# Reading a nanobody interface on ribosomal protein uS17: a swap-by-swap study

The target is small ribosomal subunit protein uS17 from an unclassified Candidatus Omnitrophota bacterium, a protein that binds ribosomal RNA in the small subunit. The binder is a nanobody of 125 residues, numbered here sequentially along the chain.

Target sequence: MAEHQRKQAIGIVVSNKMEKTAIVEVTRRVQHPVYQKVMTRRKKYVAHDEQKAAKIGDKVLMVESKPISKTKRWRIVQILSTAS

Starting binder sequence: QVQLVESGGGVVQTGDSLMLSCTVSGHIDNIIYKGWFRQTPRKQREFVAAILEINGQQIYGNSVKGRFTVSRDNAKNMVYLRMNSLKPEDTAVYFCAVLSIVYDSSGSEGLKDYWGQGTQVTVSS

Predicted structure:
């Protein structure tokens, strides 16, 4: 049985001002293919936060989900650590 | 029916090591992670560690990173937590947990968590 597994990502909450919505920044470390030094790539995701639990600075696990709105294709499923 | 049963808790001294085990009986579809949480009477339940089902990636809470190791044995349907360099602050009831994606009859997706009964870990000074 072959099934497409949902994408998962870990990031830091950088905004939570919208209703049940957090902006989560995911940082990746990639090795530059020519210079072989480690480079940092960052991308922000719009994530649904049903419980309104995520605060700025929190480390969160999010899962790709069915669209909740035009921009919310991710859902926060676990707070991994808190900034405070 | 799904059941999570923890074992391996006990009373140990500061600096000791301890290994917790969790047996997952029954079938769970669409697992996101298997992992561990802990609770003291006066605090909210704290994330400790988890292993992502899709690729085996290990995730740790900041207070335990470098000291604890989460692992799994999918053939035996078990998940483990090895706890090294234990401190009095690690004293808590430790819960095994599984998080999964579920679907209702209309195809709407949700999350379902499964919890064990907990096992006490006490670290003496």
């Amino acid at each position: 049985m072959a099934e497409h597994q949902r994408k998962q990502a870990i990031g830091i909450v950088v905004s939570n001002k919208m209703e049940k919505t957090a902006i989560v920044e995911v940082t990746r470390r990639v090795q530059h293919p020519v210079y072989q030094k480690v480079m940092t790539r960052r991308k922000k995701y719009v994530a649904h936060d049903e419980q309104k639990a995520a605060k700025i600075g929190d480390k969160v696990l999010m899962v790709e989900s069915k669209p909740i709105s035009k921009t919310k294709r991710w859902r926060i499923v676990q707070i991994l650590s808190t900034a405070s | 029916q799904v059941q999570l049963v923890e074992s391996g808790g006990g009373v140990v001294q500061t600096g000791d090591s301890l290994m917790l085990s969790c047996t997952v009986s029954g079938h769970i579809d669409n697992i996101i992670y298997k992992g561990w949480f802990r609770q003291t009477p006066r605090k909210q339940r704290e994330f400790v560690a988890a292993i992502l089902e899709i690729n085996g990636q290990q995730i740790y809470g900041n207070s335990v990173k470098g000291r604890f190791t989460v692992s799994r044995d999918n053939a035996k349907n078990m998940v483990y937590l090895r706890m090294n360099s234990l401190k009095p602050e690690d004293t808590a009831v430790y819960f095994c947990a599984v998080l999964s994606i579920v679907y209702d009859s209309s195809g709407s997706e949700g999350l379902k968590d499964y919890w064990g009964q907990g096992t006490q870990v006490t670290v003496s000074s």

Every structure and outcome below is computed; none of it was measured in an assay.

The site on the target is a patch of β-strands with loops at its edge. Greasy residues (I10, L61, V63, V77, L80) form its middle, with polar Q78 among them, and positive charges (R6, K59, K66, R75) lie around them. In the starting model, the binder's I32, Y33, L52, I59, L99 and L111 rest on the strands, helped by framework residues F37 and F47. At the edge, the binder's E109 forms a salt bridge with target R6. I54 touches target Q5, while I101 and Y103 reach target R6.

Each mutant below is compared with the best design so far, which at first is the starting design.

## L52A + L111P

Identify the impact of L52A + L111P on the binding strength of this binder. L52 is in CDR2 and L111 in CDR3.

Result: Binding strength is predicted to decrease, and the starting design remains the best so far. In that design, L52 sits against target L61, and L111 against target R75 and V77. The mutant's model gives no reliable placement for either new residue. Both swaps remove greasy bulk, which may cost contact with a greasy surface, but this pair cannot say which one matters more.

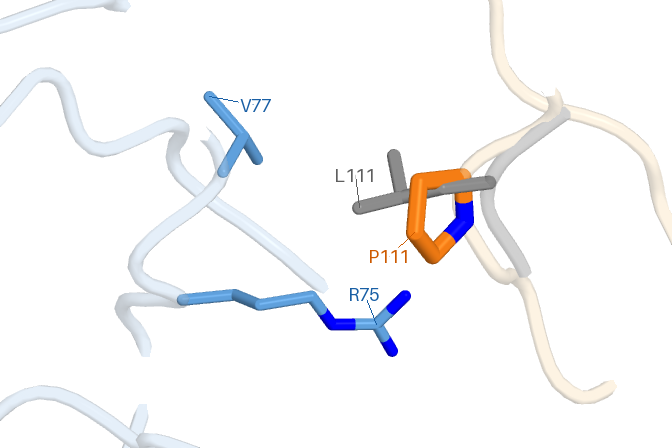
Close-up of L111P, laid onto the earlier design's pose, with the old side chain in gray, the new one in orange and target residues R75 and V77 in blue. Throughout, dashed lines are the polar contacts of just the one model drawn; the text goes by what most predictions agree on, which may be fewer bonds.

## L52Y

If you tried L52Y alone in the binder, what outcome for binding would you anticipate?

Result: A decline is predicted, so the best design so far is unchanged. L52 rests on target L61, and the model cannot place Y52 with confidence. Since this is a single swap, the loss belongs to it. Tyrosine is larger than leucine and carries a polar hydroxyl, so it may not fit where leucine did.

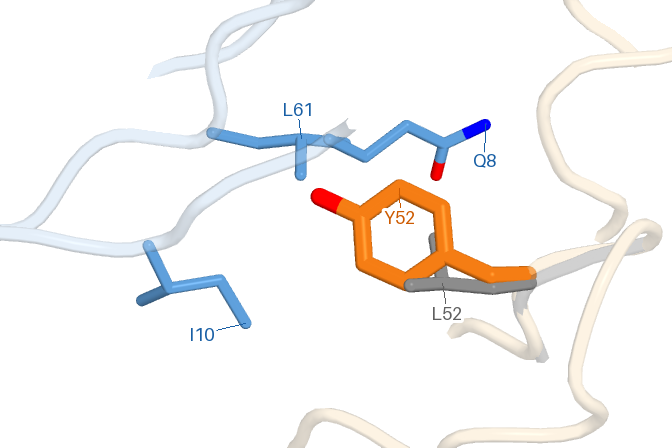
Close-up of L52Y, laid onto the earlier design's pose, with target residues Q8, I10 and L61.

## L99K

Does L99K weaken or strengthen binding to the target? The residue is in CDR3.

Result: It is predicted to strengthen binding, and K99 is carried forward in the new best design so far. L99 only lies against target V77. K99 keeps that contact and adds a hydrogen bond from its side chain to the backbone of V77. Lysine has a long greasy stem and a charged tip, so it can plausibly do both jobs at once.

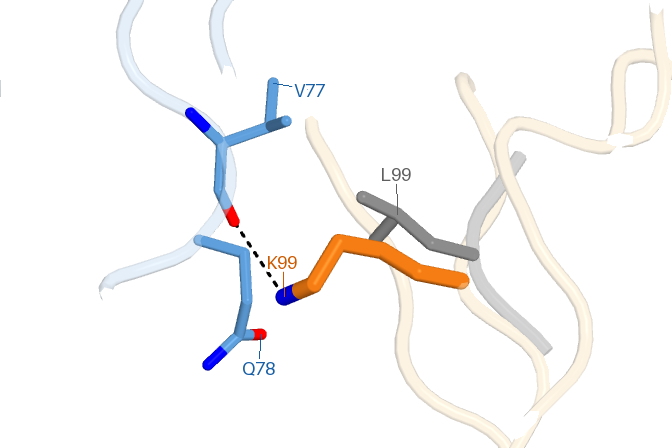
Close-up of L99K, with target residues V77 and Q78.

## I54G + Q58M + K99R + G110S

Following I54G + Q58M + K99R + G110S, how does the binder compare with the best design so far? The first two positions are in CDR2, the others in CDR3.

Result: It is predicted to bind worse, and none of the four swaps is kept. I54 touches target Q5, which G54 hardly reaches. R99 still bonds to the backbone of V77 and gains a hydrogen bond to target Q78, but it no longer lies against V77. Positions 58 and 110 have no lasting target contact before or after. Lost side-chain contact at 54 and 99 may explain the decline, though the four swaps cannot be separated here.

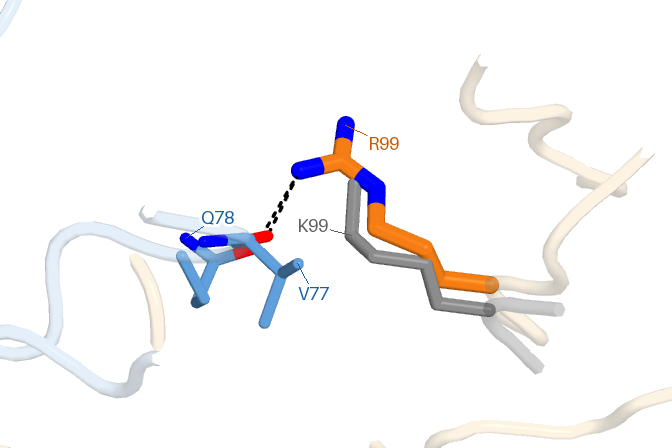
Close-up of K99R, with target residues V77 and Q78.

## I54Q + K99F

For the I54Q + K99F variant, indicate the direction of any change in binding to the target.

Result: Sharply downward: binding is predicted to deteriorate by a large margin, and the best design so far keeps I54 and K99. Those residues touch target Q5 and V77 respectively, and neither replacement can be placed dependably. F99 has no polar group with which to replace lysine's hydrogen bond, which may contribute. The share due to Q54 is unknown.

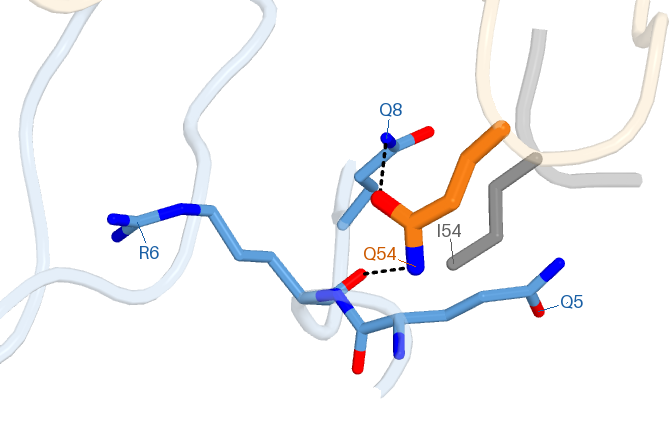
Close-up of I54Q, with target residues Q5, R6 and Q8.

## I32Y + I101Y

Identify the impact of I32Y + I101Y on the binding strength of this binder. I32 is in CDR1 and I101 in CDR3.

Result: Binding strength is predicted to decrease greatly, and both isoleucines stay. In the best design so far, I32 nestles against target V63 and V77, while I101 leans on target R6. The model is unsure where either tyrosine goes. Two larger, more polar side chains may be hard to fit into a contact that isoleucine made, but the pair does not show which is to blame.

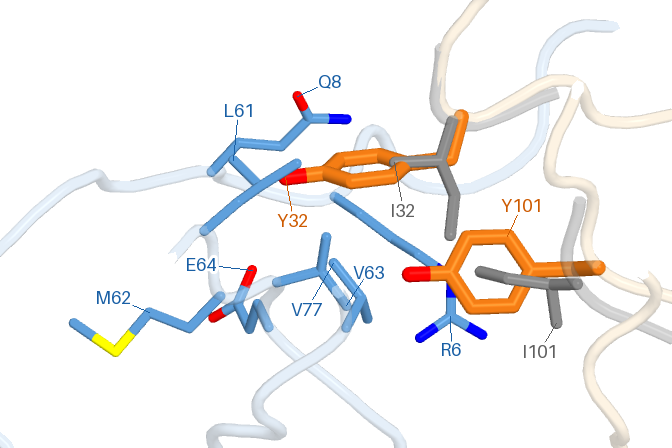
Close-up of I32Y and I101Y, laid onto the earlier design's pose, with target residues including R6, L61, V63 and V77.

## L52Y, asked again beside K99

If you tried L52Y in the best design so far, which now carries K99, what outcome for binding would you anticipate?

Result: A steep decline is predicted, and L52 stays. The leucine still rests on target L61, and once more Y52 has no trustworthy position. The swap is again alone, so K99 does not make tyrosine acceptable here. Size and added polarity remain the likeliest reasons.

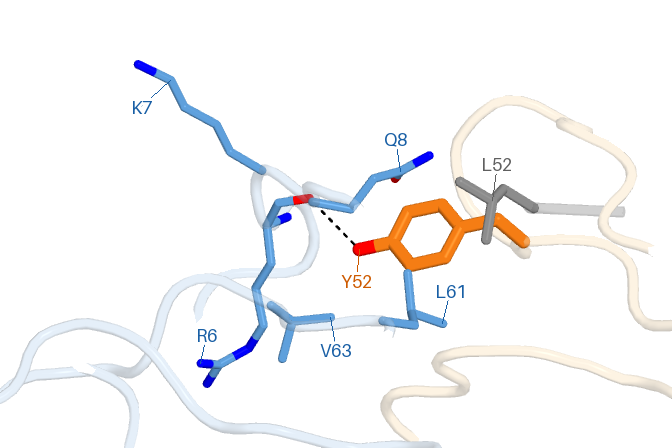
Close-up of L52Y, with target residues R6, K7, Q8, L61 and V63.

## I54G + K99R

Does I54G + K99R strengthen or weaken binding to the target?

Result: It is predicted to weaken binding, so I54 and K99 remain. These two swaps, taken from the earlier group of four, are enough for a decline without Q58M or G110S. G54 all but loses target Q5. R99 holds its hydrogen bond to the backbone of V77 but gives up lysine's packing there. Less side-chain contact is a reasonable explanation, with the split between the two positions unresolved.

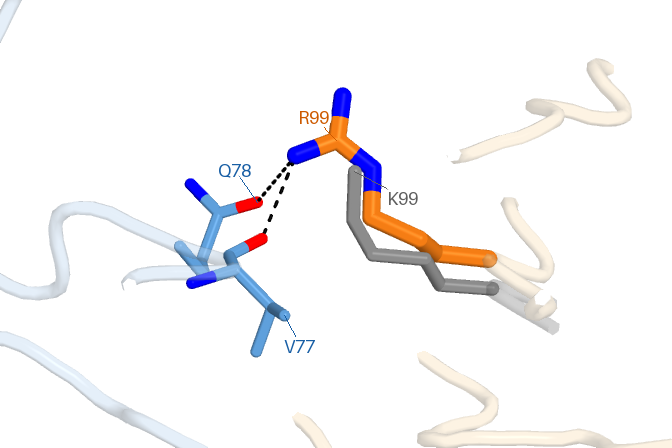
Close-up of K99R, with target residues V77 and Q78.

## I54L + K99R + S100T + G110S

Following I54L + K99R + S100T + G110S, how does the binder compare with the best design so far?

Result: It is predicted to bind worse, and no swap is kept. The contacts do not readily explain this. L54 still touches target Q5, as I54 does. R99 bonds to the backbone of V77 and to target Q78, though it loses its packing on V77. Positions 100 and 110 make no lasting contact, and the binder's N62 even gains contact with target S81, including a hydrogen bond. R99 is common to this mutant and the two earlier arginine mutants, which makes it a suspect, but it has never been tested alone.

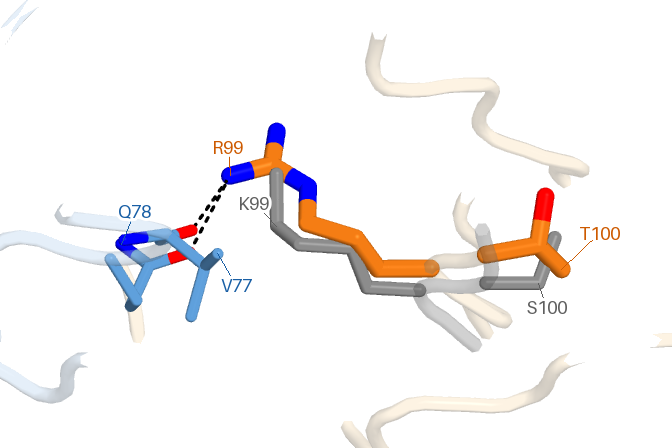
Close-up of K99R and S100T, with target residues V77 and Q78.

## Y33Q + K99Y

For the Y33Q + K99Y variant, indicate the direction of any change in binding to the target. Y33 is in CDR1.

Result: Downward: binding is predicted to deteriorate, and Y33 and K99 stay. Y33 lies against target L61 and Q78 and hydrogen-bonds to Q78. In the mutant the whole binder is posed differently: Q33 meets target M18 and the backbone of E19, and Y99 also meets M18. Glutamine lacks the aromatic ring that Y33 lays on the strands, which may help unsettle the original pose, but the contribution of Y99 cannot be separated.

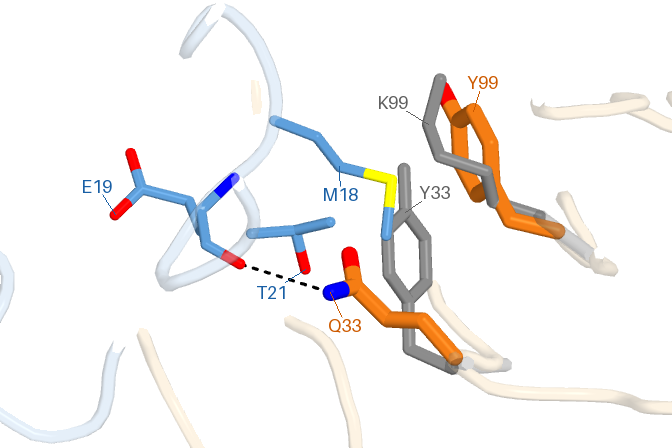
Close-up of Y33Q and K99Y, with the old binder laid onto the new pose and target residues M18, E19 and T21.

## L52E + K99R

Identify the impact of L52E + K99R on the binding strength of this binder.

Result: Binding strength is predicted to decrease by a wide margin, and neither swap is kept. L52's contact with target L61 and K99's contacts with V77 give way to two residues the model cannot place securely. A charged glutamate is a poor match for greasy L61, a likely part of the problem, although R99 changes at the same time.

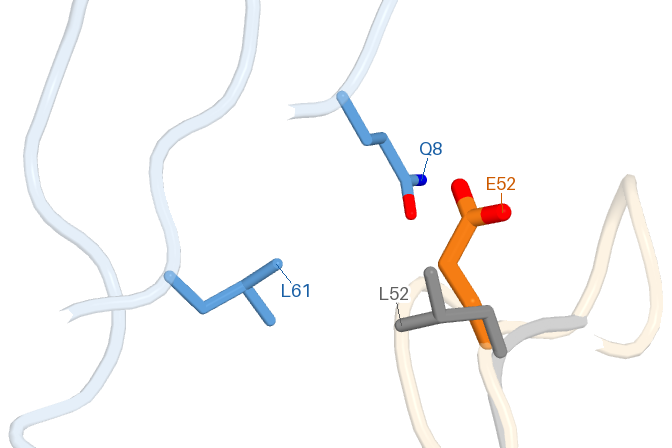
Close-up of L52E, laid onto the earlier design's pose, with target residues Q8 and L61.

## L111A

If you tried L111A in the binder, what outcome for binding would you anticipate?

Result: A large decline is predicted, and L111 stays. In the best design so far, L111 packs against target V77; A111 has no lasting contact with the target. With only one swap made, the loss can be assigned to it. Alanine is probably too small to fill leucine's place.

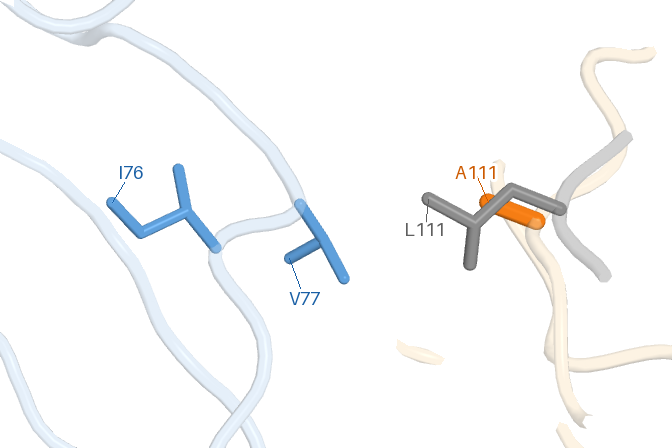
Close-up of L111A, with target residues I76 and V77.

## Y33W + L52N

Does Y33W + L52N weaken or strengthen binding to the target?

Result: It is predicted to weaken binding severely, and the best design so far is unchanged. Y33 had touched target L61 and Q78, and L52 had touched L61; neither W33 nor N52 settles into a believable position. Polar asparagine suits greasy L61 poorly, which may account for some of the loss. Whether tryptophan could work at 33 by itself is left open.

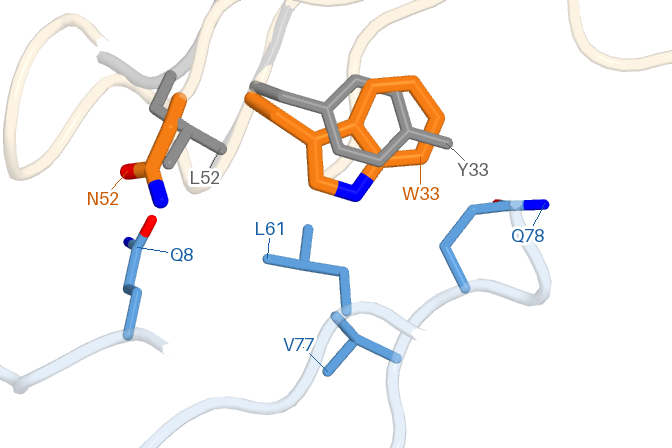
Close-up of Y33W and L52N, laid onto the earlier design's pose, with target residues Q8, L61, V77 and Q78.

## I54N + D113A

Following I54N + D113A, how does the binder compare with the best design so far? D113 is in CDR3.

Result: It is predicted to bind better, and both swaps are carried forward. N54 keeps I54's contact with target Q5 and adds a hydrogen bond to target Q8, a sensible pairing of polar groups. Position 113 has no lasting target contact in either design. Elsewhere, Y33 now also touches target V77, and K99 gains a hydrogen bond to Q78. The new bond at 54 is a plausible source of the gain, but D113A came with it and may matter too.

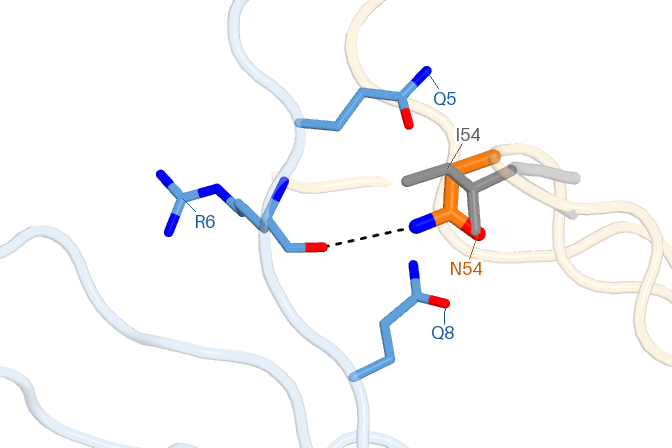
Close-up of I54N, with target residues Q5, R6 and Q8.

## L52Y, asked beside N54 and A113

For the L52Y variant of the best design so far, indicate the direction of any change in binding to the target.

Result: Strongly downward: binding is predicted to deteriorate, and L52 is retained. The setting has changed, but L52 still covers target L61 and Y52 still lacks a convincing placement. In each background tried, tyrosine on its own is unfavorable, consistent with a spot that suits leucine's size and greasiness.

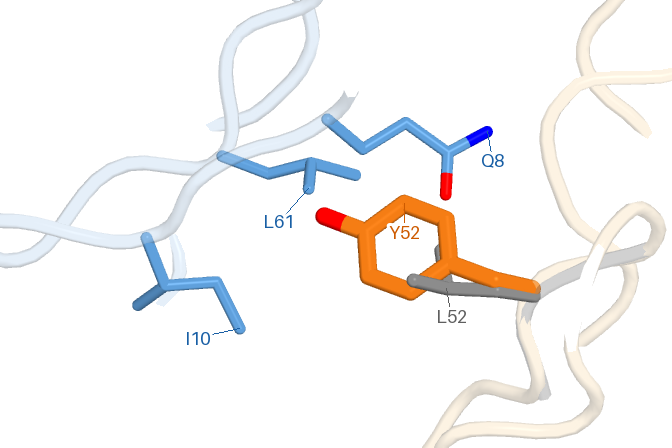
Close-up of L52Y, laid onto the earlier design's pose, with target residues Q8, I10 and L61.

## Y33F + I59E + I101M + Y103H

Identify the impact of Y33F + I59E + I101M + Y103H on the binding strength of this binder. They fall in CDR1, CDR2 and, for the last two, CDR3.

Result: Binding strength is predicted to increase, and all four swaps are carried forward. F33 loses the hydrogen bond to target Q78 but lies against L61, V77 and Q78. E59 still touches target I10 and L80 and forms a salt bridge with target K59. M101 reaches target R75 as well as R6, while H103 loses the hydrogen bond Y103 made to R6. Opposite charges meeting at E59 and K59 offer a likely reason for the gain, but the four swaps share the credit.

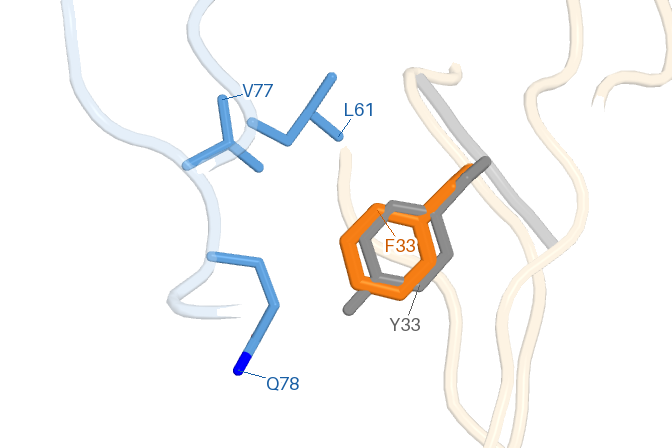
Close-up of Y33F, with target residues L61, V77 and Q78.

## E109W

If you tried E109W in the binder, what outcome for binding would you anticipate? E109 is in CDR3.

Result: A decline is predicted, and E109 stays. The glutamate forms a salt bridge with target R6 and hydrogen-bonds to the backbone of target K66. W109 loses both, though it lies against R6 and K66 and keeps its own backbone's hydrogen bond to R75. Nearby, G107 loses its backbone hydrogen bond to K66. Tryptophan has no negative charge to offer this positive edge, which probably explains the loss.

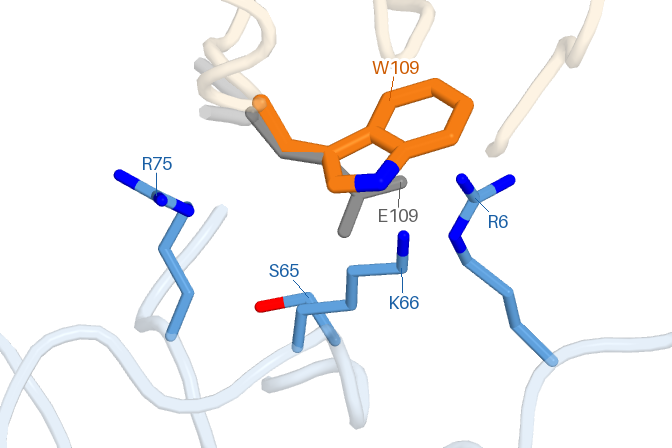
Close-up of E109W, with target residues R6, S65, K66 and R75.

## The overall best design

The best design overall is the one carrying Y33F, I54N, I59E, L99K, I101M, Y103H and D113A. It is predicted to bind far better than the starting design, with moderate confidence in its modelled interface.

Final binder sequence: QVQLVESGGGVVQTGDSLMLSCTVSGHIDNIIFKGWFRQTPRKQREFVAAILENNGQQEYGNSVKGRFTVSRDNAKNMVYLRMNSLKPEDTAVYFCAVKSMVHDSSGSEGLKAYWGQGTQVTVSS

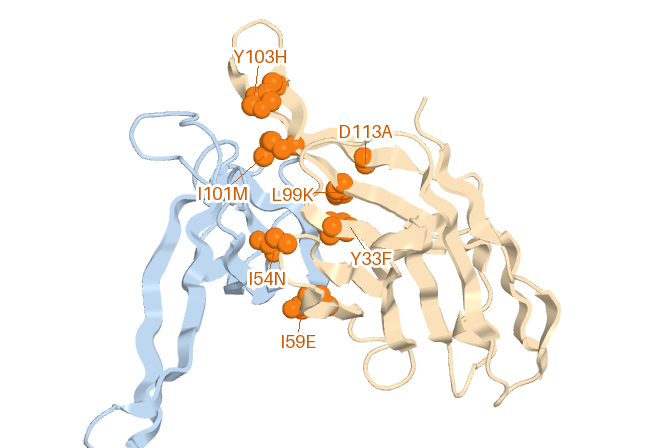
The whole final complex, with the target in pale blue, the binder in pale orange and the side chains that differ from the start as orange spheres.

## What this target wants from a binder

The predictions favor greasy side chains of the right size over the middle of the patch. L52 is the firmest case: tyrosine fails there alone in three backgrounds, and alanine, glutamate and asparagine fail in company. L111 is similar, since alanine alone costs a great deal. I32 covers target V63 and V77, and its one replacement, tyrosine, failed alongside I101Y. At 33, an aromatic ring that reaches L61, V77 and Q78 looks suitable; phenylalanine is in the best design, though it arrived with other swaps.

Position 99 favors lysine, which beat leucine in a direct comparison by pairing greasy contact with a hydrogen bond to the backbone of V77. Arginine, phenylalanine and tyrosine appear only in losing mutants, always with other swaps, so the case against them is suggestive.

Around the rim, the predictions favor matching charge and polarity. E109 answers target R6, and replacing it with tryptophan alone is unfavorable. E59 answers target K59, and N54 bonds to target Q8; both look helpful, but neither was isolated. M101 is also compatible with the best design, whereas Y103's hydrogen bond to R6 proved dispensable in that company.

What to avoid, then, is a polar, charged or poorly sized side chain over L61, a shrunken one over V77, and the loss of negative charge beside R6. One loose end remains in the best design: the binder's own K65 sits near target K59, like charge facing like, and no mutant here tests it.